# An antibody Fv against a NifU C-terminal domain protein

The target is the NIF system FeS cluster assembly NifU C-terminal domain-containing protein from the Parcubacteria group.

Target sequence: MDVEKEIEQVLVSVRPMLALHRGGVDFVSYDAETKTANLRLTGTCQGCPLADLTLKEGIQDILRQKVAAVERVEAVS

Starting design, numbered sequentially along each chain: VH: QVQLQESGPGLVKPSQTLSLTCSFSGFSLSTSGVGVGWIRQPSGKGLEWLAHIDWNDDKYYNPSLKSRLTISKDTSKNQVSLKITSVTAADTAVYFCARIEAFGDKLSSWGQGTLVTVSS VL: DIQMTQSTSSLSASVGDRVTITCRASQSVINNVNWYQQKPGKAVKLLIYWSFTLQSGVPSRFSGSGSGTDYTLTISSLQQEDFATYFCQQANPETSTFGQGTKLEIK

Computed backbone of the complex, before any changes:
């Protein structure tokens, strides 16, 4: 199983939604010990409507639904 | 727990201004990525989006109604207000407010609605 | 300005049936289609957002699909509590348009 590929496939589907708000997201790493996907928010909207609540509730919820190995998401710089 | 509650006059006469207030709890419009919107439903009919306002005070209106609508917020009171001028019988409906999340542009939590009747 | 059309205004089905409700956009959209359930006396409930993502707390028998102009809500095995009116919504940061609704009735 390629967890990083699964995460990236989900992010591809999310990017158009973020782009409506002039944002983007990159996959950085997956920590298997904590089951955490580390992501980087990109574009003109670092700290914009993609606040921590949006990241935790939105992207995390989608990743938990689609990628069994992911339990949480964290934003990294 | 997120809750929203609409309040309004119940009965309004034609040509008057309809004023509605959404009072909410469990979230704040100081939070980036959230907003509140207004939707109405005439008896036996579908849903019609009216307006919404977001945390940074940007306001958006249904183009067909824009000249009659004013949305505003009071973040410290957790309230959003909508005014509709020059009402007619066509404005008789149940009025809902709902929380908007920028992720998905989704109406994630709705109030129960308040009926407003426009009648002489 | 995008119009959302639910061509079926009402639909009859039995408990256990697989039900599909369709919604057509007047022009291609980027999967920004949400689905809502309305029952008399209850707050409207978000079911699906982003065309296919299940809202937290919604049963897994609900699913969404589609692309371009054609979007669907599917209930894989209809339950008694699923008899309701269903609305699609095209949503973006600046506007929102609902379909006319599809009432799902017991057969």
């Amino acid at each position: 199983m390629d967890v990083e590929k699964e995460i990236e496939q989900v992010l591809v589907s999310v990017r158009p939604m973020l782009a409506l708000h002039r944002g983007g997201v990159d996959f950085v790493s997956y920590d298997a010990e904590t089951k955490t996907a580390n992501l980087r928010l990109t574009g003109t909207c670092q700290g914009c409507p993609l606040a921590d609540l949006t990241l935790k509730e939105g992207i995390q919820d989608i990743l938990r639904q689609k990628v069994a190995a992911v339990e949480r998401v964290e934003a990294v710089s | 727990q997120v809750q929203l509650q609409e309040s309004g006059p119940g009965l309004v006469k034609p040509s008057q201004t309809l004023s509605l207030t959404c009072s909410f709890s469990g979230f704040s419009l100081s939070t980036s990525g959230v907003g509140v919107g207004w939707i109405r439903q005439p008896s036996g009919k579908g849903l019609e989006w009216l307006a919404h306002i977001d945390w940074n005070d940007d306001k958006y209106y249904n183009p067909s109604l824009k000249s009659r609508l004013t949305i505003s917020k009071d973040t410290s009171k957790n309230q959003v207000s909508l005014k509709i001028t020059s009402v007619t019988a066509a404005d008789t409906a149940v009025y809902f407010c709902a929380r908007i999340e920028a992720f998905g542009d989704k109406l994630s939590s709705w109030g129960q609605g308040t009926l407003v009747t426009v009648s002489s | 300005d995008i119009q959302m059309t639910q061509s079926t205004s009402s639909l009859s089905a039995s408990v256990g049936d697989r039900v599909t409700i369709t919604c057509r956009a007047s022009q291609s959209v980027i999967n920004n289609v949400n689905w809502y359930q309305q029952k008399p006396g209850k707050a409207v409930k978000l079911l699906i957002y982003w065309s296919f993502t299940l809202q937290s707390g919604v049963p897994s028998r609900f699913s969404g699909s589609g692309s371009g102009t054609d979007y669907t809500l599917t209930i894989s095995s209809l339950q008694q509590e699923d008899f309701a009116t269903y609305f699609c919504q095209q949503a973006n940061p600046e506007t929102s348009t609902f379909g006319q609704g599809t009432k799902l009735e017991i057969k």

All structures and changes in binding described here are predictions, not measurements.

## The heavy CDR3 loop

In step 1, the substitution heavy D105P is predicted to be very harmful. The aspartate forms a hydrogen bond with target H21, whereas the proline variant cannot be placed on the target with any confidence. Proline removes the hydrogen-bonding group and restricts the backbone, so it may disturb the whole loop. The starting sequence remains the working design.

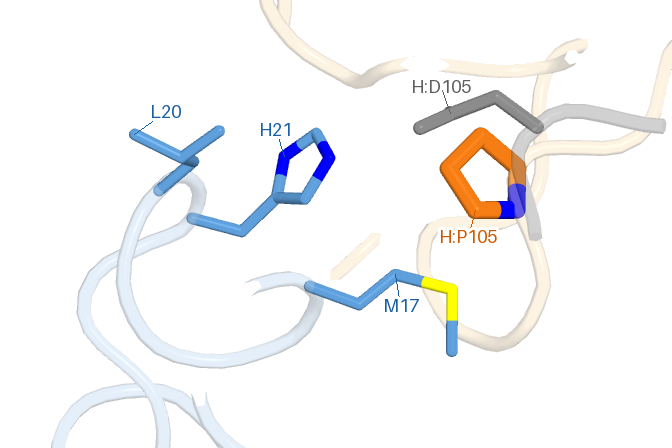
Heavy D105P beside target M17, L20 and H21, with the old side chain in gray, the new one in orange and target residues in blue. Only one of the repeated predictions is pictured each time, with dashes for its possible hydrogen bonds; the text follows the consensus of the predictions, so the two can differ.

Step 2 tries heavy E101G, and computed binding goes down. The glutamate lies near target E57, so removing it relieves a like-charge pairing. However, glycine hardly reaches the target, heavy A102 loses its backbone hydrogen bond to target H21, and light W50 loses contact with target S13 and P16. A more flexible loop may cost more than the repulsion does, and heavy E101 stays.

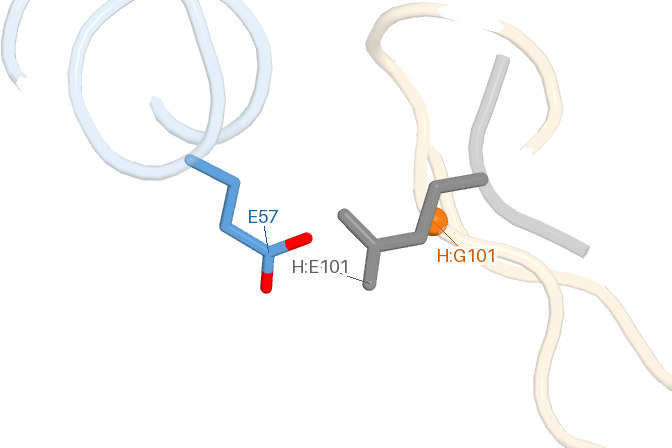
Heavy E101G beside target E57.

Heavy D105Y, in step 3, is expected to hurt. Tyrosine still forms a hydrogen bond with target H21 and adds packing against target L20 and H21, but light P93 no longer rests on that histidine. The large ring may be displacing a useful neighbor, or a neutral hydroxyl may suit the histidine less than a carboxylate. The aspartate is retained.

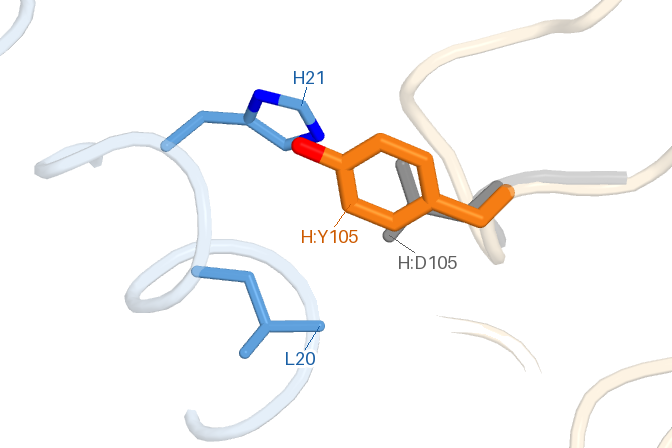
Heavy D105Y with target L20 and H21.

## Light CDR2 and the two CDR1 loops

Step 4 makes light W50L in CDR2, a predicted gain. Tryptophan lies against target P16 and M17 and forms a hydrogen bond with the backbone of target S13. Leucine keeps only the methionine contact. Nearby, light F52 gains a backbone hydrogen bond to target K66, while light T53 loses its packing on target I62. The smaller hydrophobic side chain may let the loop settle more comfortably despite having fewer contacts. Light L50 enters the working design.

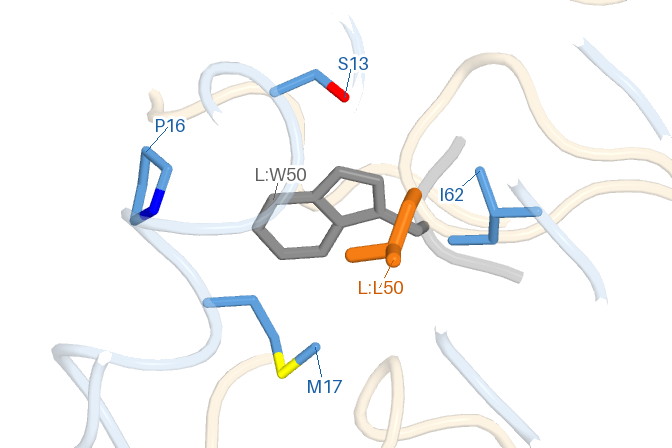
Light W50L among target S13, P16, M17 and I62.

Step 5 combines heavy S32Q and light I30D, one in each CDR1, and computed binding goes up. The serine only grazes target P49, but the longer glutamine forms a hydrogen bond with the backbone of target C48 and packs against target A51. Light I30 touches target P16 and L20, and the aspartate keeps just P16. Light F52 also gains packing against target S13 and K66. The glutamine's reach is a plausible explanation, but neither substitution is tested alone, so the credit cannot be assigned. Both are carried forward.

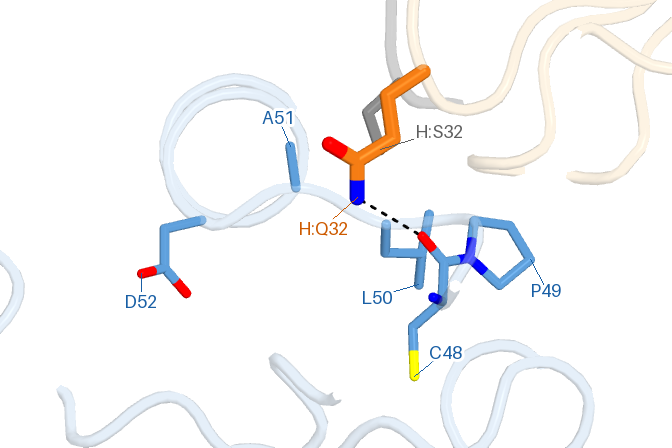
Heavy S32Q beside target C48, P49, L50, A51 and D52.

## Heavy CDR3 against the target helices

In step 6, heavy D105S is predicted to be deleterious. The hydrogen bond to target H21 disappears, and the shorter serine finds no lasting contact. Polarity alone appears insufficient here, perhaps because the position needs both the reach and the charge of aspartate. The working design is unchanged.

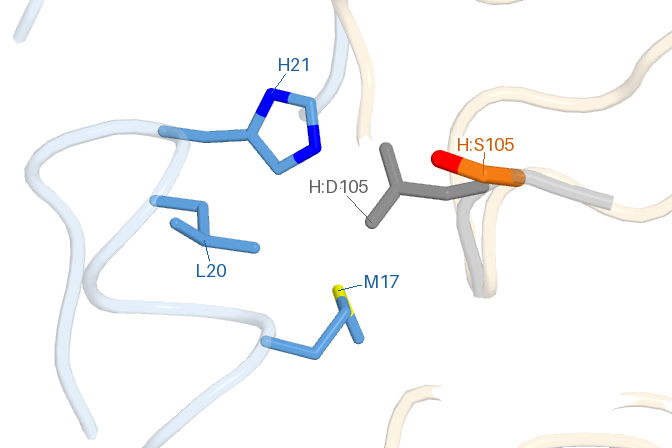
Heavy D105S with target M17, L20 and H21.

Heavy F103Y, the substitution in step 7, brings a large predicted loss. Phenylalanine sits among target M17, L18, L50, L55, G58, I59 and I62, and with tyrosine the model finds no reliable binding arrangement. The two side chains differ only by a hydroxyl. In such a nonpolar pocket, that group probably lacks room, or gives up its water without finding a hydrogen-bond partner. Phenylalanine stays.

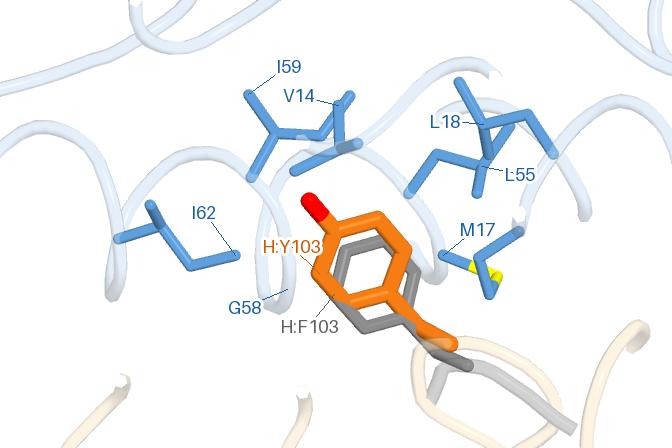
Heavy F103Y among target V14, M17, L18, L55, G58, I59 and I62.

Step 8 pairs heavy F103L with light D30G, and computed binding falls sharply. Leucine keeps target G58, I59 and I62 and reaches V14, but gives up M17, L18, L50 and L55. Glycine loses the aspartate's contact with target P16. The Fv shifts, bringing heavy V34 onto target T54, light N32 onto target M17 and light Y49 onto target I62. Meanwhile heavy Q32 loses its hydrogen bond, and light F52 its packing on target S13 and K66. An underfilled pocket is a likely contributor, although the glycine may also matter. Neither substitution is kept.

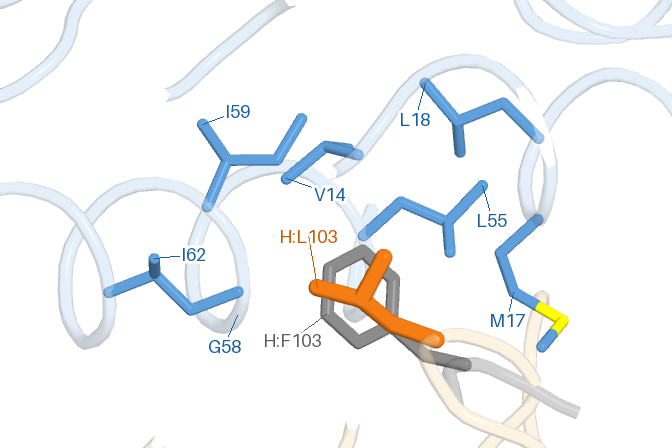
Heavy F103L among target V14, M17, L18, L55, G58, I59 and I62.

In step 9, heavy A102S is expected to hurt badly. Both residues make the backbone hydrogen bond to target H21, and the differences appear elsewhere. Heavy F103 trades target L50 for V14 and T54, and heavy Q32 loses both target C48 and A51. The added hydroxyl may be too bulky or too polar to sit beside the target loop spanning C48 to A51, loosening the heavy chain's hold on it. Alanine is retained.

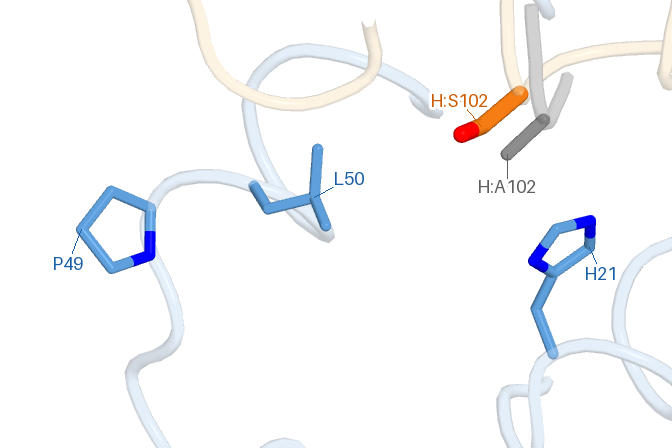
Heavy A102S beside target H21, P49 and L50.

## The light-chain loops and their neighbors

Step 10 introduces light T53V in CDR2, which is predicted to be beneficial. Threonine only brushes target I62 and Q65, while valine packs against I62. The side chains are similar in shape, with a methyl replacing a hydroxyl, so the gain probably comes from presenting a nonpolar surface to the isoleucine. Light V53 joins the working design.

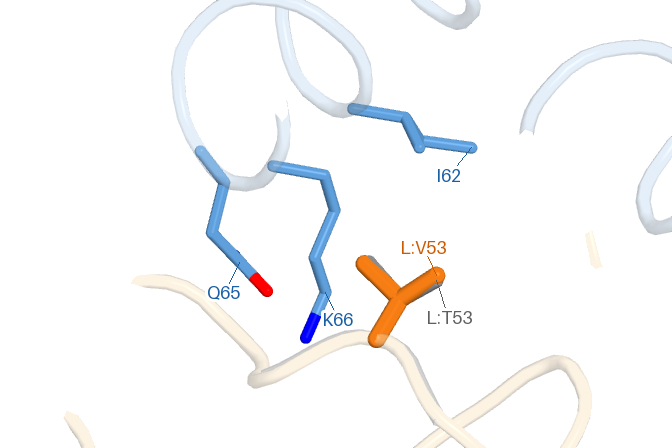
Light T53V with target I62, Q65 and K66.

Light N32W, in step 11, is a predicted loss. The CDR1 asparagine touches target M17, and tryptophan extends that contact to target L20. At the same time, light P93 comes away from target H21, as it does in step 3. The added packing apparently fails to repay the disturbance, and the substitution is dropped.

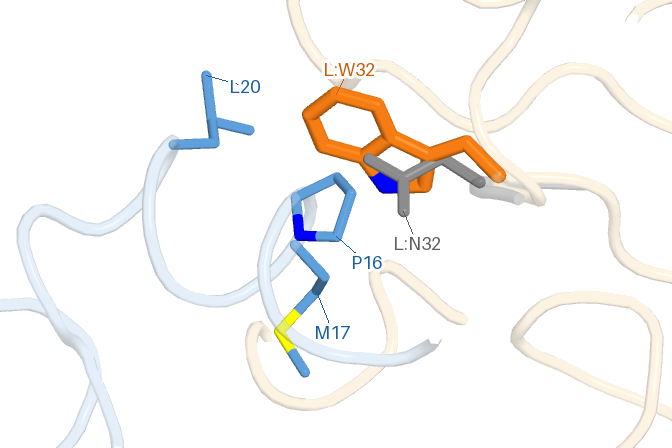
Light N32W beside target P16, M17 and L20.

Step 12 combines heavy D105S with light P93W in CDR3, and the pair is predicted to be harmful. Serine again loses the aspartate's hold on target H21. Tryptophan touches target H21 and P49, where proline touches L20 and H21. Heavy A102 gains contact with target L50 but loses its hydrogen bond to the histidine, and light N31 gains one to the backbone of target S13. Because heavy D105S is unfavorable alone in step 6, the tryptophan evidently does not rescue it, but its own effect is unknown. Both are set aside.

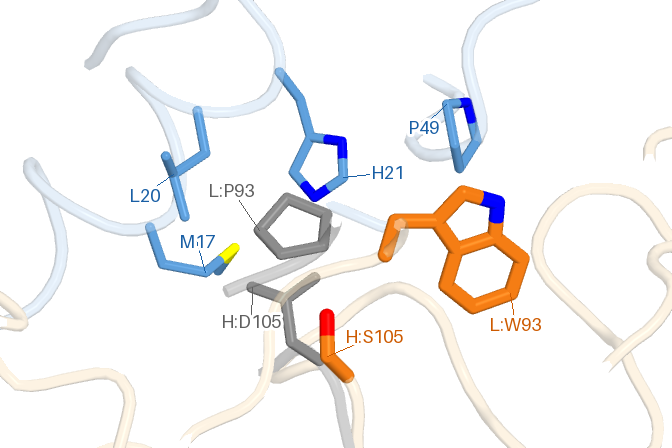
Light P93W and heavy D105S with target M17, L20, H21 and P49.

In step 13, light L54M is predicted to be neutral. Either residue forms a backbone hydrogen bond with target Q65. A main-chain contact depends little on the side chain, which probably explains the tolerance. The working design keeps leucine.

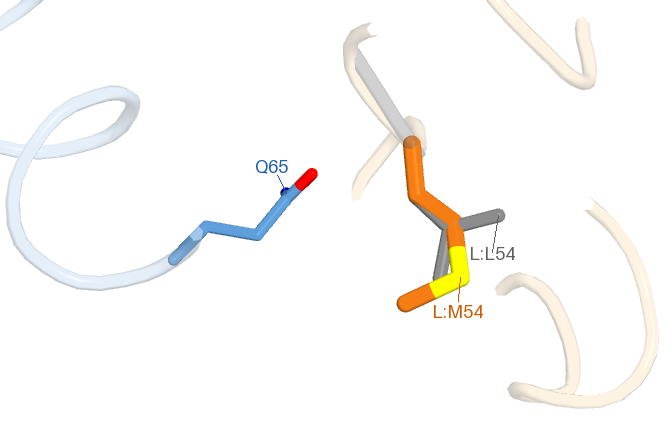
Light L54M beside target Q65.

With light N32Y in step 14, computed binding goes down. Like tryptophan, tyrosine keeps target M17 and adds L20, while light P93 loses target H21. Two aromatic residues giving the same pattern suggest that bulk here interferes with the fit around the histidine. Asparagine stays.

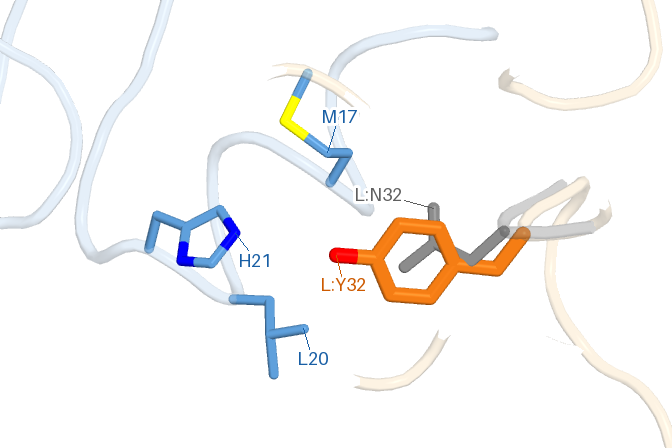
Light N32Y with target M17, L20 and H21.

Light F52Y, in step 15, is predicted to be harmless but brings no gain. Tyrosine preserves the packing on target S13 and K66 and the backbone hydrogen bond to K66. It adds a hydrogen bond to target S13 and loses contact with target I62, changes that may cancel. Unlike the pocket around heavy F103, this site offers the hydroxyl a polar partner. Phenylalanine remains in the working design.

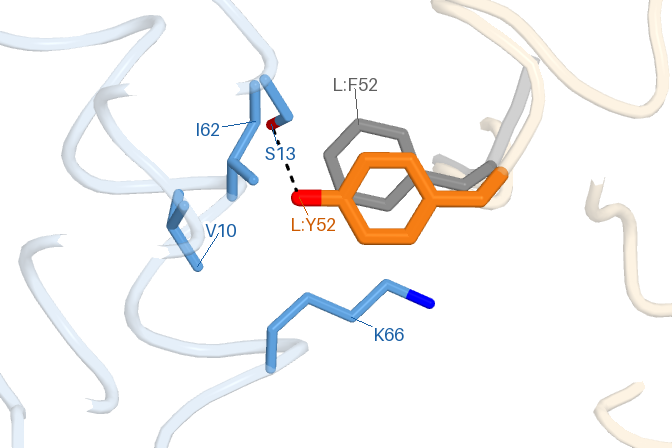
Light F52Y among target V10, S13, I62 and K66.

Step 16 tries light V53D, which is predicted to be strongly deleterious. Aspartate still touches target I62 and forms a salt bridge with target K66, and light Y49 also reaches the isoleucine. Across the interface, however, heavy Q32 loses its hydrogen bond to target C48, and heavy W55 loses its packing on target C48 and P49. Placing a charge against a nonpolar residue is probably costly, and the salt bridge may tilt the Fv away from the target loop. Valine is kept.

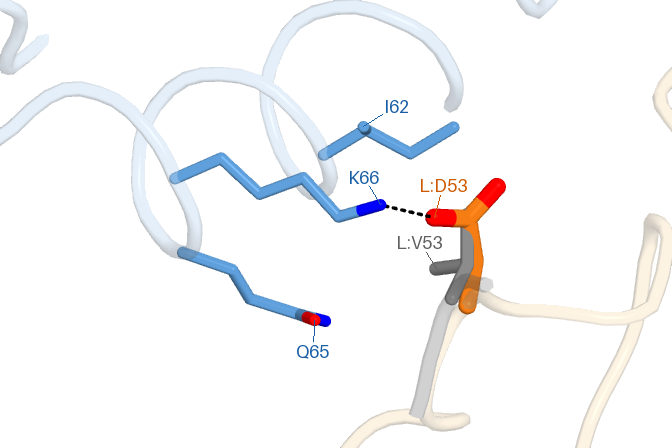
Light V53D with target I62, Q65 and K66.

## The interface as a whole

The best design carries heavy S32Q and light I30D, W50L and T53V. Its predicted binding is far better than that of the starting design, and its interface is modelled with confidence.

Final design: VH: QVQLQESGPGLVKPSQTLSLTCSFSGFSLSTQGVGVGWIRQPSGKGLEWLAHIDWNDDKYYNPSLKSRLTISKDTSKNQVSLKITSVTAADTAVYFCARIEAFGDKLSSWGQGTLVTVSS VL: DIQMTQSTSSLSASVGDRVTITCRASQSVDNNVNWYQQKPGKAVKLLIYLSFVLQSGVPSRFSGSGSGTDYTLTISSLQQEDFATYFCQQANPETSTFGQGTKLEIK

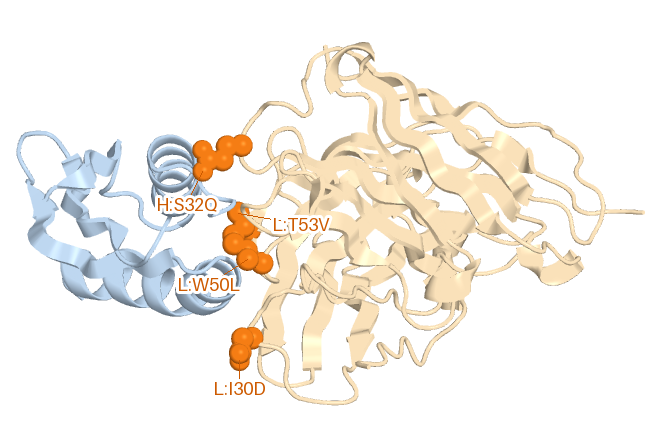
The final complex, with the target in pale blue, the binder in pale orange and the side chains that differ from the start as orange spheres.

The predictions favor a binder anchored by heavy CDR3. Phenylalanine at heavy 103 fills the nonpolar pocket formed by target M17, L50, L55, G58, I59 and I62. Target H21 is held by aspartate at heavy 105, the backbone of a small alanine at heavy 102, and light P93. Heavy Q32, G33 and W55 engage the target loop from C48 to A51, although the glutamine's predicted benefit is seen only together with light D30.

On the light chain, the predictions favor modest aliphatic side chains: leucine at 50 against target M17 and valine at 53 against target I62. Light 52 accepts phenylalanine or tyrosine, and light 54 leucine or methionine.

The predictions argue against hydroxyls at heavy 102 and 103, glycine at heavy 101, replacing the aspartate at heavy 105, large aromatics at light 32 and a negative charge at light 53. A new contact is not expected to help when it comes at the expense of the hold on target H21 or the C48 loop.